# Substitutions in a minibinder against a Bacillaceae DUF4387 protein

Target, a DUF4387 domain-containing protein from Bacillaceae, or possibly one domain of it: MKTLKDYAYMLRSKNAGPFNLTFDIIFHNQESYLKVVNSYIISQDKIAELYGCDPEQVQIYEYEKVSSIKISIPRRYPSGDIHDTDVFGAQQHVPLMNLEI

Starting design, an 86-residue minibinder: QQEEEEEEMSIRDLFEMLAMIIEPANGEFDFSNFDIESFMSSSYEDKISQLDTLIAALAAYGSEDAAIAIRFLKALREKVEEKANQ

Modelled complex:
Amino acid sequence: MKTLKDYAYMLRSKNAGPFNLTFDIIFHNQESYLKVVNSYIISQDKIAELYGCDPEQVQIYEYEKVSSIKISIPRRYPSGDIHDTDVFGAQQHVPLMNLEI
Amino acid sequence: QQEEEEEEMSIRDLFEMLAMIIEPANGEFDFSNFDIESFMSSSYEDKISQLDTLIAALAAYGSEDAAIAIRFLKALREKVEEKANQ
């Protein structure tokens, strides 16, 4: 059994302006990239489930030339319980890393 | 209109990811003269020449770091060529 982190050479998260959080996934090679893409595990619905956002606001970009995927989701606004949505802190990519392929 | 084809910072993002890839491999290759601000402001011919020089130098290595760096350098080269053909 393999997870996304087994296929990824690098996986990181970063803020993209004031309203978005992005994840960059660089795969080891084209074979790893295509394996993950063709599994259809990385989808708007799955990402929305993992991160608690609207699936229609999930943007997934597949850059085959660099065997990489970029995912953009909206940042959550604090609604009075920031700690519940930020419990991962600087490790927001961990749920994505552990996706079974 | 907001949807750029690959994000507003795709070339810079590619460059920054490349820099992160090559930093652990400092002893394999010399990127001391590869600077994003200088690269972005250079001529088309200088951009292509610099990228081709780096790709050729990395091709002598068999490491995963070198292979992935070449992947990003080739993507940058393709974007530079696309702009020049407009």

The site lies on target strands carrying hydrophobic Met10 and Ile26, aromatic Tyr9 and Tyr63, and charged Arg12, Lys14, Asp24 and Lys70. Loops add His28 and the stretch from Glu64 to Ser67. The binder faces this surface with helices 1 and 4.

All structures and outcomes here are computed predictions, unverified by experiment. Each trial modifies the working design, the best so far.

## Trial 1: M20K and R71E

Problem: Binder Met20 packs against target Met10 and Arg12. Binder Arg71 rests on target Val66 and hydrogen-bonds to the backbone of Phe27, His28 and Val66. What happens with lysine at 20 and glutamate at 71?

Solution: The predicted loss is large, and no reliable pose emerges. Lysine may be repelled by target Arg12, and glutamate cannot donate arginine's hydrogen bonds. Either could be responsible.

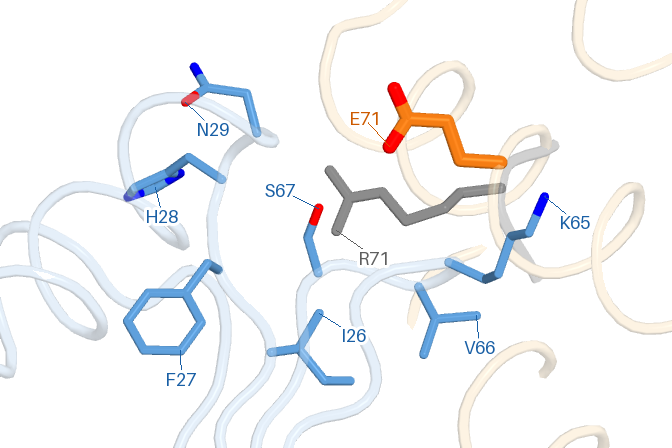
R71E laid onto the earlier pose near target Phe27, His28 and Val66, with the old side chain gray, the new one orange and target residues blue. Dashes in these pictures mark polar contacts in a single prediction; only those that persist from model to model count as bonds in the text.

## Trial 2: I68L and F72L

Problem: On binder helix 4, Ile68 touches target Tyr9, while Phe72 covers target Ile26 and Val66. How do two leucines compare?

Solution: They are predicted to diminish binding sharply, leaving the placement uncertain. Both positions stay hydrophobic, so shape probably matters, though their effects cannot be separated.

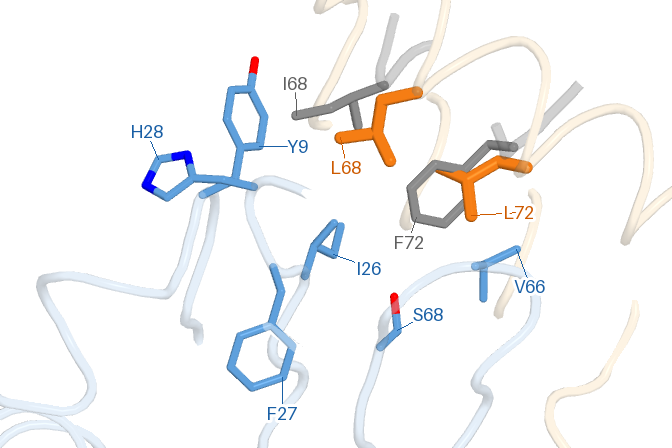
I68L and F72L with target Tyr9, Ile26 and Val66.

## Trial 3: M17L

Problem: Binder Met17, on helix 1, lies against target Asp24 and Ile26. What does leucine do here?

Solution: The variant is far less likely to bind, by the model, and has no dependable pose. Methionine's flexible, unbranched chain may fit where a forked one cannot.

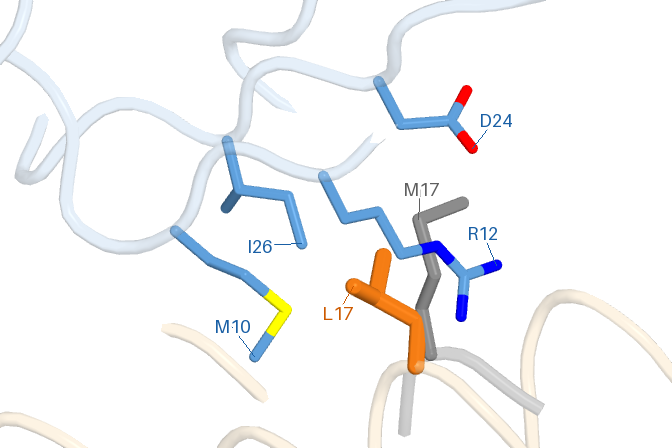
M17L laid onto the earlier pose beside target Asp24 and Ile26.

## Trial 4: R71W

Problem: Binder Arg71 bonds to the target backbone and leans on Val66. What follows from tryptophan in its place?

Solution: This is a much poorer predicted binder, again without a convincing pose. The broad, rigid ring may be hard to accommodate beside the target loop.

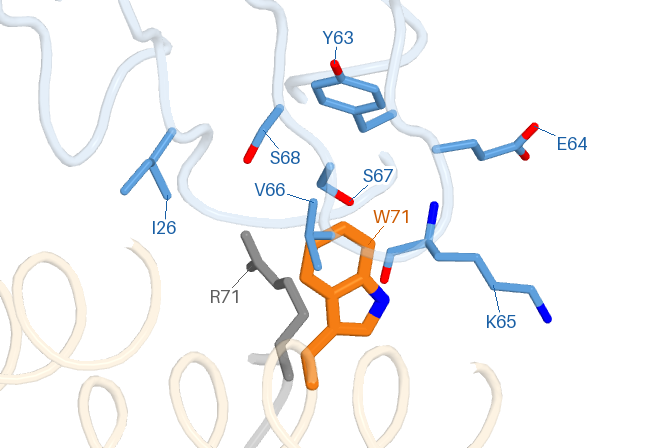
R71W laid onto the earlier pose near target Lys65, Val66 and Ser67.

## Trial 5: P24R

Problem: Binder Pro24, in helix 1, has no lasting contact with the target. What does arginine change?

Solution: It is predicted to boost binding, and P24R enters the working design. Arg24 packs against target Tyr9 and Met10 and hydrogen-bonds to Tyr9's backbone and side chain. Binder Asp65 now packs against that tyrosine too. The added reach probably helps, and removing proline may steady the helix.

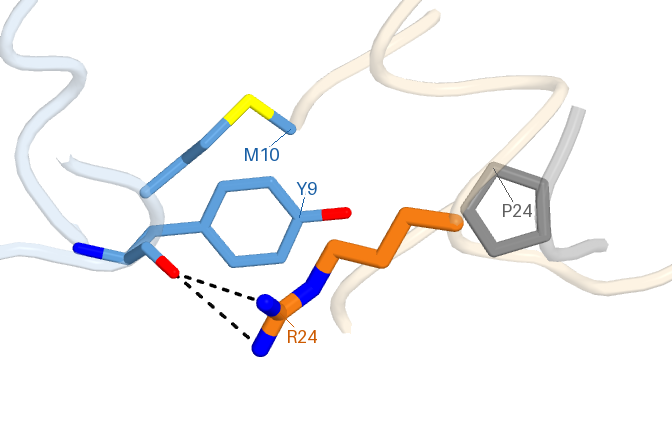
P24R beside target Tyr9 and Met10, with the old binder laid onto the new pose.

## Trial 6: D65N and R71M

Problem: Binder Asp65 touches and hydrogen-bonds to target Tyr9. Binder Arg71 keeps its backbone bonds and rests on target Val66 and Ser67. What if they become uncharged asparagine and methionine?

Solution: The pair is predicted to be beneficial, and both are kept. Asn65 retains the hydrogen bond, while Met71 retains only the packing. Binder Ile68 gains target Ile26 and His28, and binder Arg24 loses its bond to the Tyr9 side chain. Better hydrophobic packing may outweigh the lost bonds, but neither substitution can be credited alone.

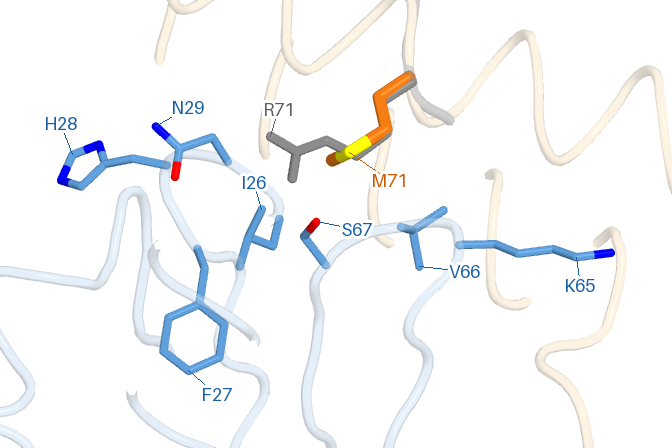
R71M among target His28, Val66 and Ser67.

## Trial 7: S10P

Problem: Binder Ser10 sits in the loop before helix 1, without steady target contact. How does proline fare?

Solution: The result is a predicted gain, and S10P is carried forward. Pro10 only grazes target Tyr63, but binder Glu8 gains a salt bridge to target Lys65, and binder Met9 settles on target Val66. Proline plausibly stiffens the loop and positions these neighbors.

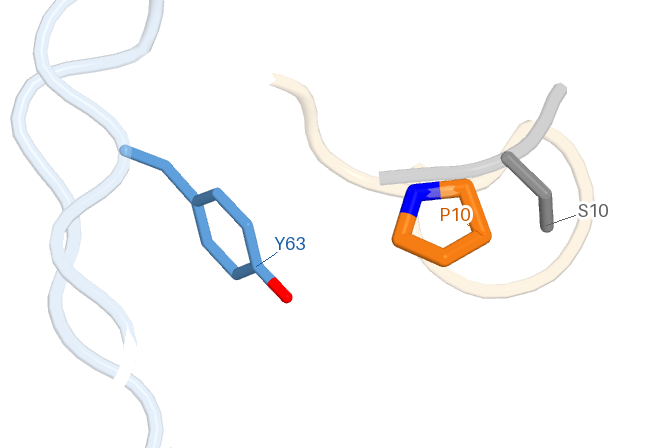
S10P near target Tyr63.

## Trial 8: I68V

Problem: Binder Ile68 now contacts target Tyr9, Ile26 and His28. What does shortening it to valine do?

Solution: The substitution is predicted to be neutral and is not adopted. Val68 reaches only target Tyr9, suggesting that the other contacts add little here.

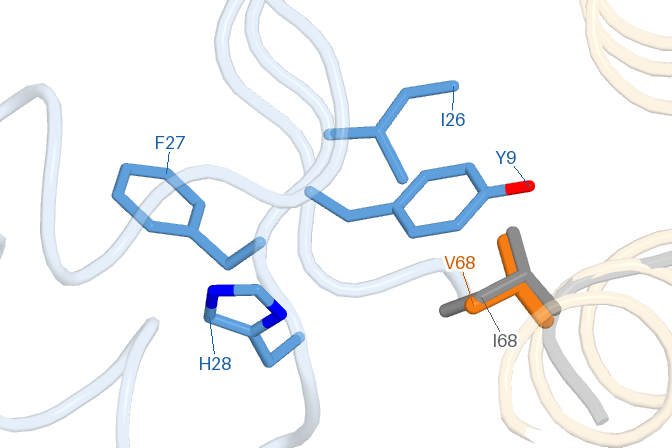
I68V with target Tyr9, Ile26 and His28.

## Trial 9: E78S

Problem: Binder Glu78, on helix 4, lies along target Lys65 and forms a salt bridge with it. What is serine's effect?

Solution: Predicted binding is about the same, and Glu78 stays. Ser78 scarcely reaches the lysine. The bridge seems dispensable, perhaps because binder Glu8 also pairs with that residue.

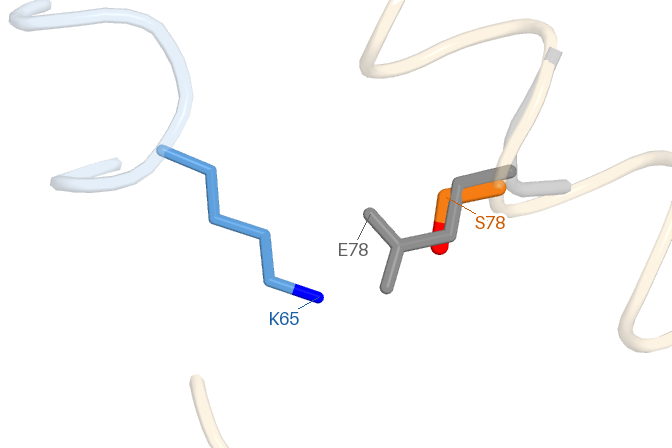
E78S near target Lys65.

## Trial 10: F72W

Problem: Binder Phe72 covers target Ile26 and Val66. What comes of a larger aromatic ring?

Solution: Tryptophan is predicted to be deleterious. It keeps those contacts and adds target Ser68, but binder Glu8 loses target Lys65 and binder Met9 leaves target Val66. The extra bulk may displace the binder's loop.

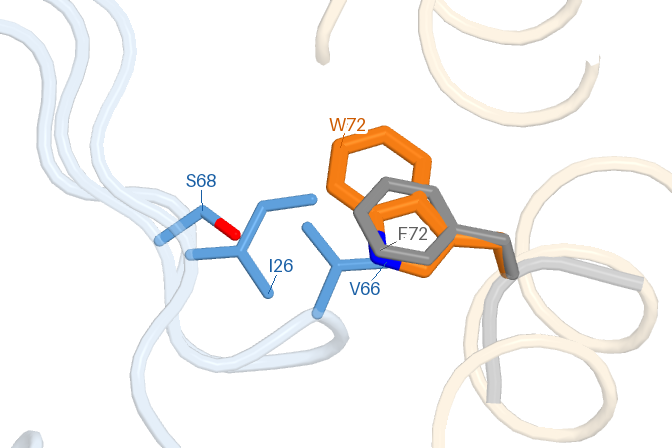
F72W against target Ile26, Val66 and Ser68.

## Trial 11: E16R and I68K

Problem: Binder Glu16, on helix 1, forms salt bridges with target Arg12 and Lys14. Binder Ile68 touches target Tyr9, Ile26 and His28. What if both become positively charged?

Solution: The design is less likely to bind, by the model. Arg16 pairs with target Asp24 but sits near the like charge of target Lys70. Lys68 preserves the packing and bonds to target His28's backbone. Binder Glu23 picks up target Arg12, while binder Met71 loses target Ser67. Charge reversal at 16 is a plausible cost, as is charge beside hydrophobic target Ile26.

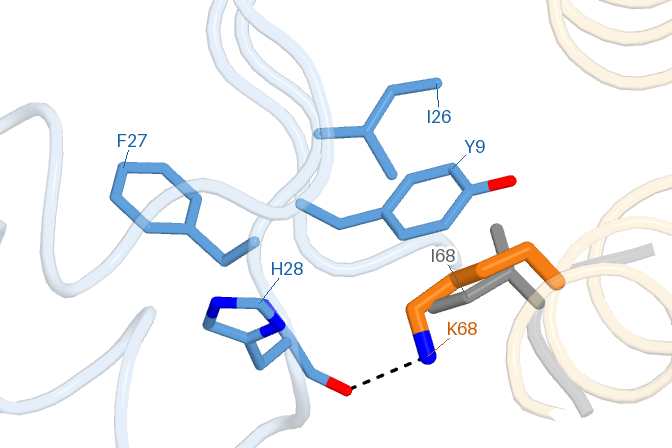
I68K among target Tyr9, Ile26 and His28.

## Trial 12: E7G and I68V

Problem: Binder loop residue Glu7 brushes target Glu62, Tyr63 and Glu64, and binder Ile68 spans target Tyr9, Ile26 and His28. What happens when both shrink?

Solution: No clear change in binding is predicted, so the working design stands. Gly7 remains marginal and Val68 again touches only target Tyr9. The trimmed atoms apparently contribute little.

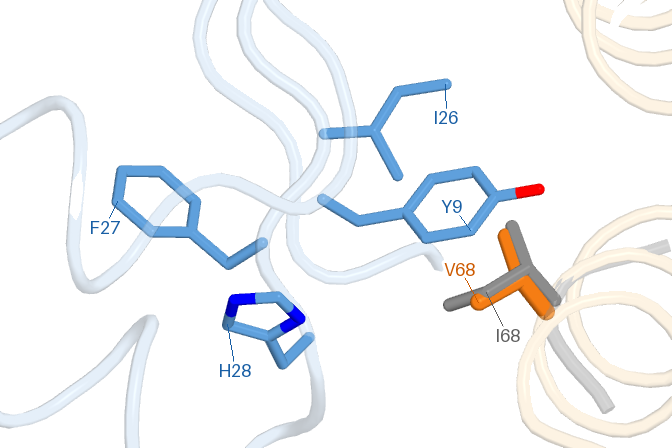
I68V near target Tyr9, Ile26 and His28.

## Trial 13: Q2E and E6K

Problem: Binder Gln2 and Glu6, near the N-terminus, make no consistent target contacts. How do glutamate at 2 and lysine at 6 compare?

Solution: The pair is predicted to be neutral and is set aside. Glu2 stays unengaged. Lys6 forms a salt bridge with target Glu64, while binder Glu4 approaches the like-charged target Glu62. These effects may cancel, or simply be weak in an exposed loop.

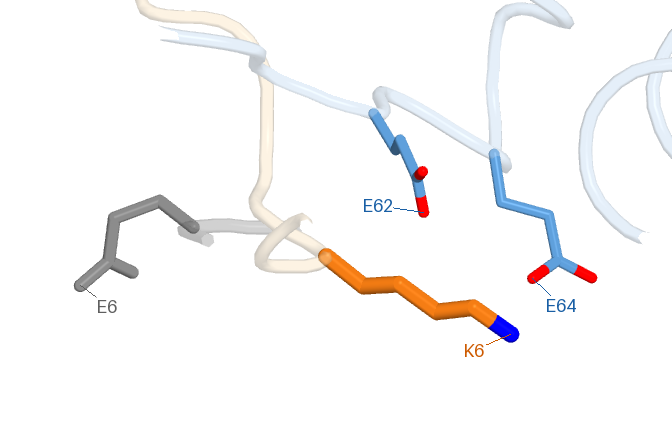
E6K near target Glu62 and Glu64, with the old binder laid onto the new pose.

## Trial 14: M9F and I68F

Problem: Binder Met9 rests on target Tyr63 and Val66, and binder Ile68 on target Tyr9, Ile26 and His28. What does phenylalanine at both positions do?

Solution: It yields a poorer predicted binder, and the pose shifts. Phe68 keeps its partners, but Phe9 holds only target Tyr63. Helix 1 gains contacts, while binder Glu8, Glu64 and Met71 lose, respectively, a bridge to target Lys65, a hydrogen bond to His28 and contact with Ser67. One or both rings may be too bulky.

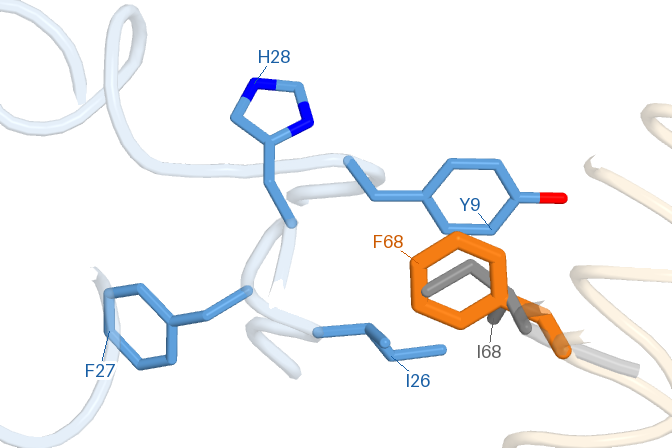
I68F among target Tyr9, Ile26 and His28.

## Trial 15: E7K and M9Y

Problem: Binder Glu7 skims target Glu62, Tyr63 and Glu64, while binder Met9 contacts target Tyr63 and Val66. What follows from lysine and tyrosine?

Solution: Together they are predicted to diminish binding. Lys7 only brushes target Tyr63. The new tyrosine keeps methionine's partners and adds target Lys70, but binder Glu8 loses its salt bridge and binder Ile68 leaves target Ile26. As in trial 14, a ring at 9 may disturb the loop, though it is never tested alone.

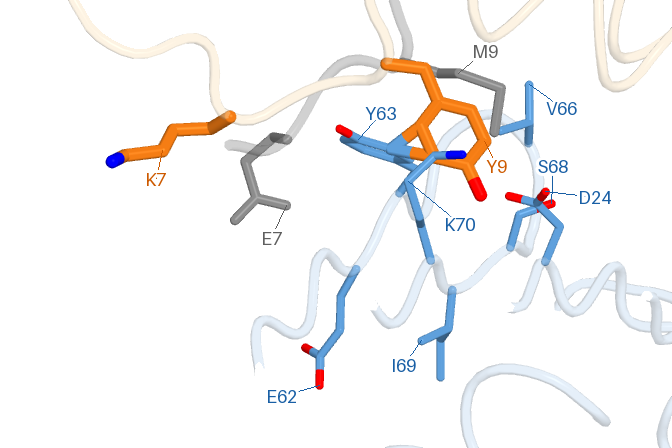
M9Y and E7K near target Tyr63, Val66 and Lys70.

## Trial 16: E16R and F72A

Problem: Binder Glu16 pairs with target Arg12 and Lys14, and binder Phe72 covers target Ile26 and Val66. How do arginine and alanine fare?

Solution: The outcome is a predicted loss. Arg16 faces the positive charges of target Lys14 and Lys70, and Ala72 hardly reaches target Val66. Binder Ile21 and Ile68 lose target Ile26, while binder Met17 trades target Asp24 for Val66. Repulsion and a hollowed hydrophobic center could both contribute.

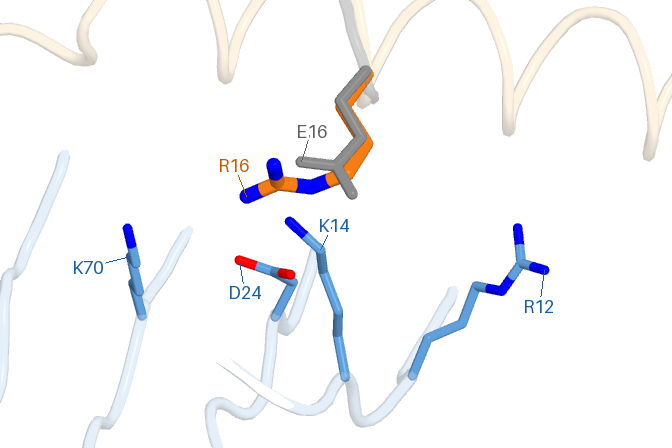
E16R among target Arg12, Lys14, Asp24 and Lys70.

## Trial 17: M71Q and E78D

Problem: Binder Met71 packs against target Val66 and Ser67, and binder Glu78 pairs with target Lys65. What do glutamine and aspartate change?

Solution: Predicted binding holds level, and neither is kept. Gln71 rests on target Val66 and hydrogen-bonds to its backbone and to Ser67, while Asp78 preserves the salt bridge. Position 71 seems to accept a slender, uncharged chain, polar or not.

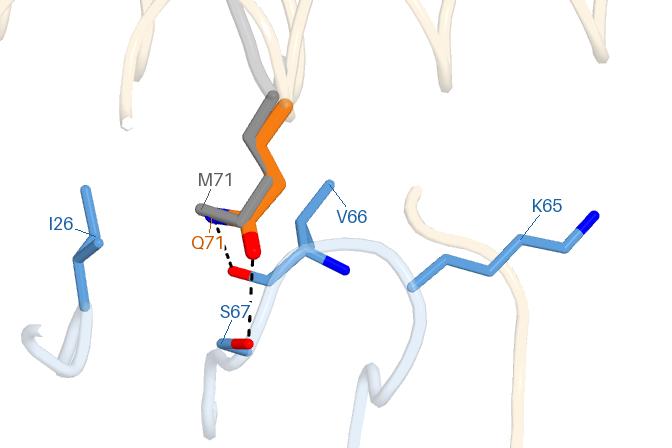
M71Q beside target Val66 and Ser67.

## Trial 18: E7G

Problem: Binder Glu7 lightly touches target Glu62, Tyr63 and Glu64. What does glycine do on its own?

Solution: It is predicted to be neutral, and Glu7 remains. Gly7 still grazes target Glu62 and Tyr63, so this side chain appears to matter little.

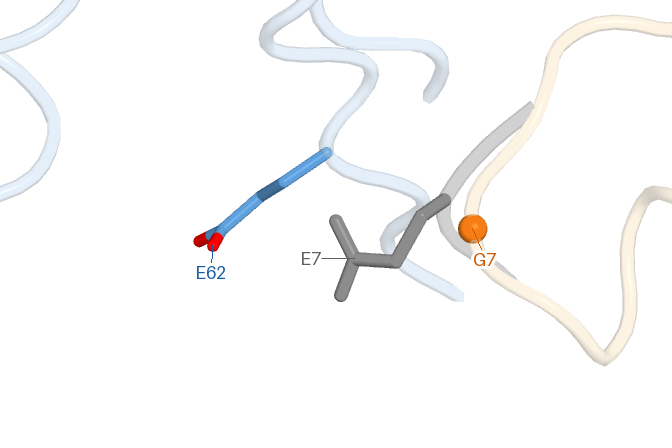
E7G near target Glu62.

## The final design

The best design overall comes from trial 7 and carries S10P, P24R, D65N and R71M. It is a far better predicted binder than the start, with a confidently modelled interface.

Final sequence: QQEEEEEEMPIRDLFEMLAMIIERANGEFDFSNFDIESFMSSSYEDKISQLDTLIAALAAYGSENAAIAIMFLKALREKVEEKANQ

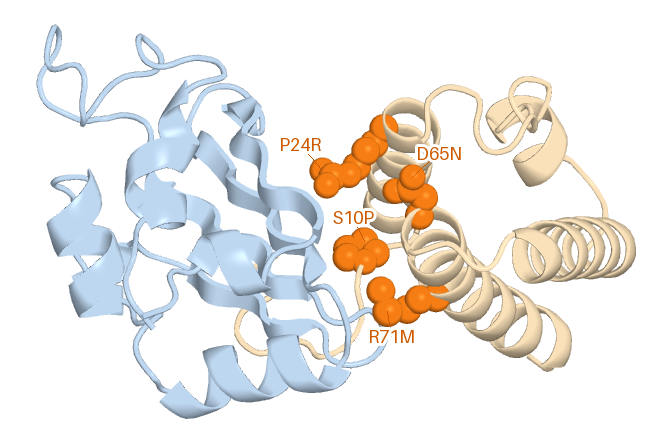
The final complex, with the target pale blue, the binder pale orange and side chains that differ from the start as orange spheres.

## What this target wants from a binder

The predictions favor a closely fitted hydrophobic center, with binder Met17, Ile21, Ile68 and Phe72 on and around target Ile26 and Val66. Position 17 prefers methionine to leucine, 72 does best as phenylalanine, and 68 accepts isoleucine or valine. Binder Met20, never varied alone, covers target Met10 and Arg12.

Around this center, the predictions favor binder Arg24 and a hydrogen-bonding residue at 65 against target Tyr9, and methionine or glutamine at 71. Acidic binder residues, Glu16 and the unvaried Asp13, suit target Arg12, Lys14 and Lys70. In the binder's loop, Pro10 appears to position Glu8 and Met9, whereas positions 2, 6 and 7, like helical 78, tolerate the changes tried.

The model advises against leucine at 17 and tryptophan at 71 or 72. Arginine at 16, aromatics at 9, smaller residues at 72, and leucine, lysine or phenylalanine at 68 also look unfavorable, as do lysine at 20 and glutamate at 71, though these are tested only in pairs.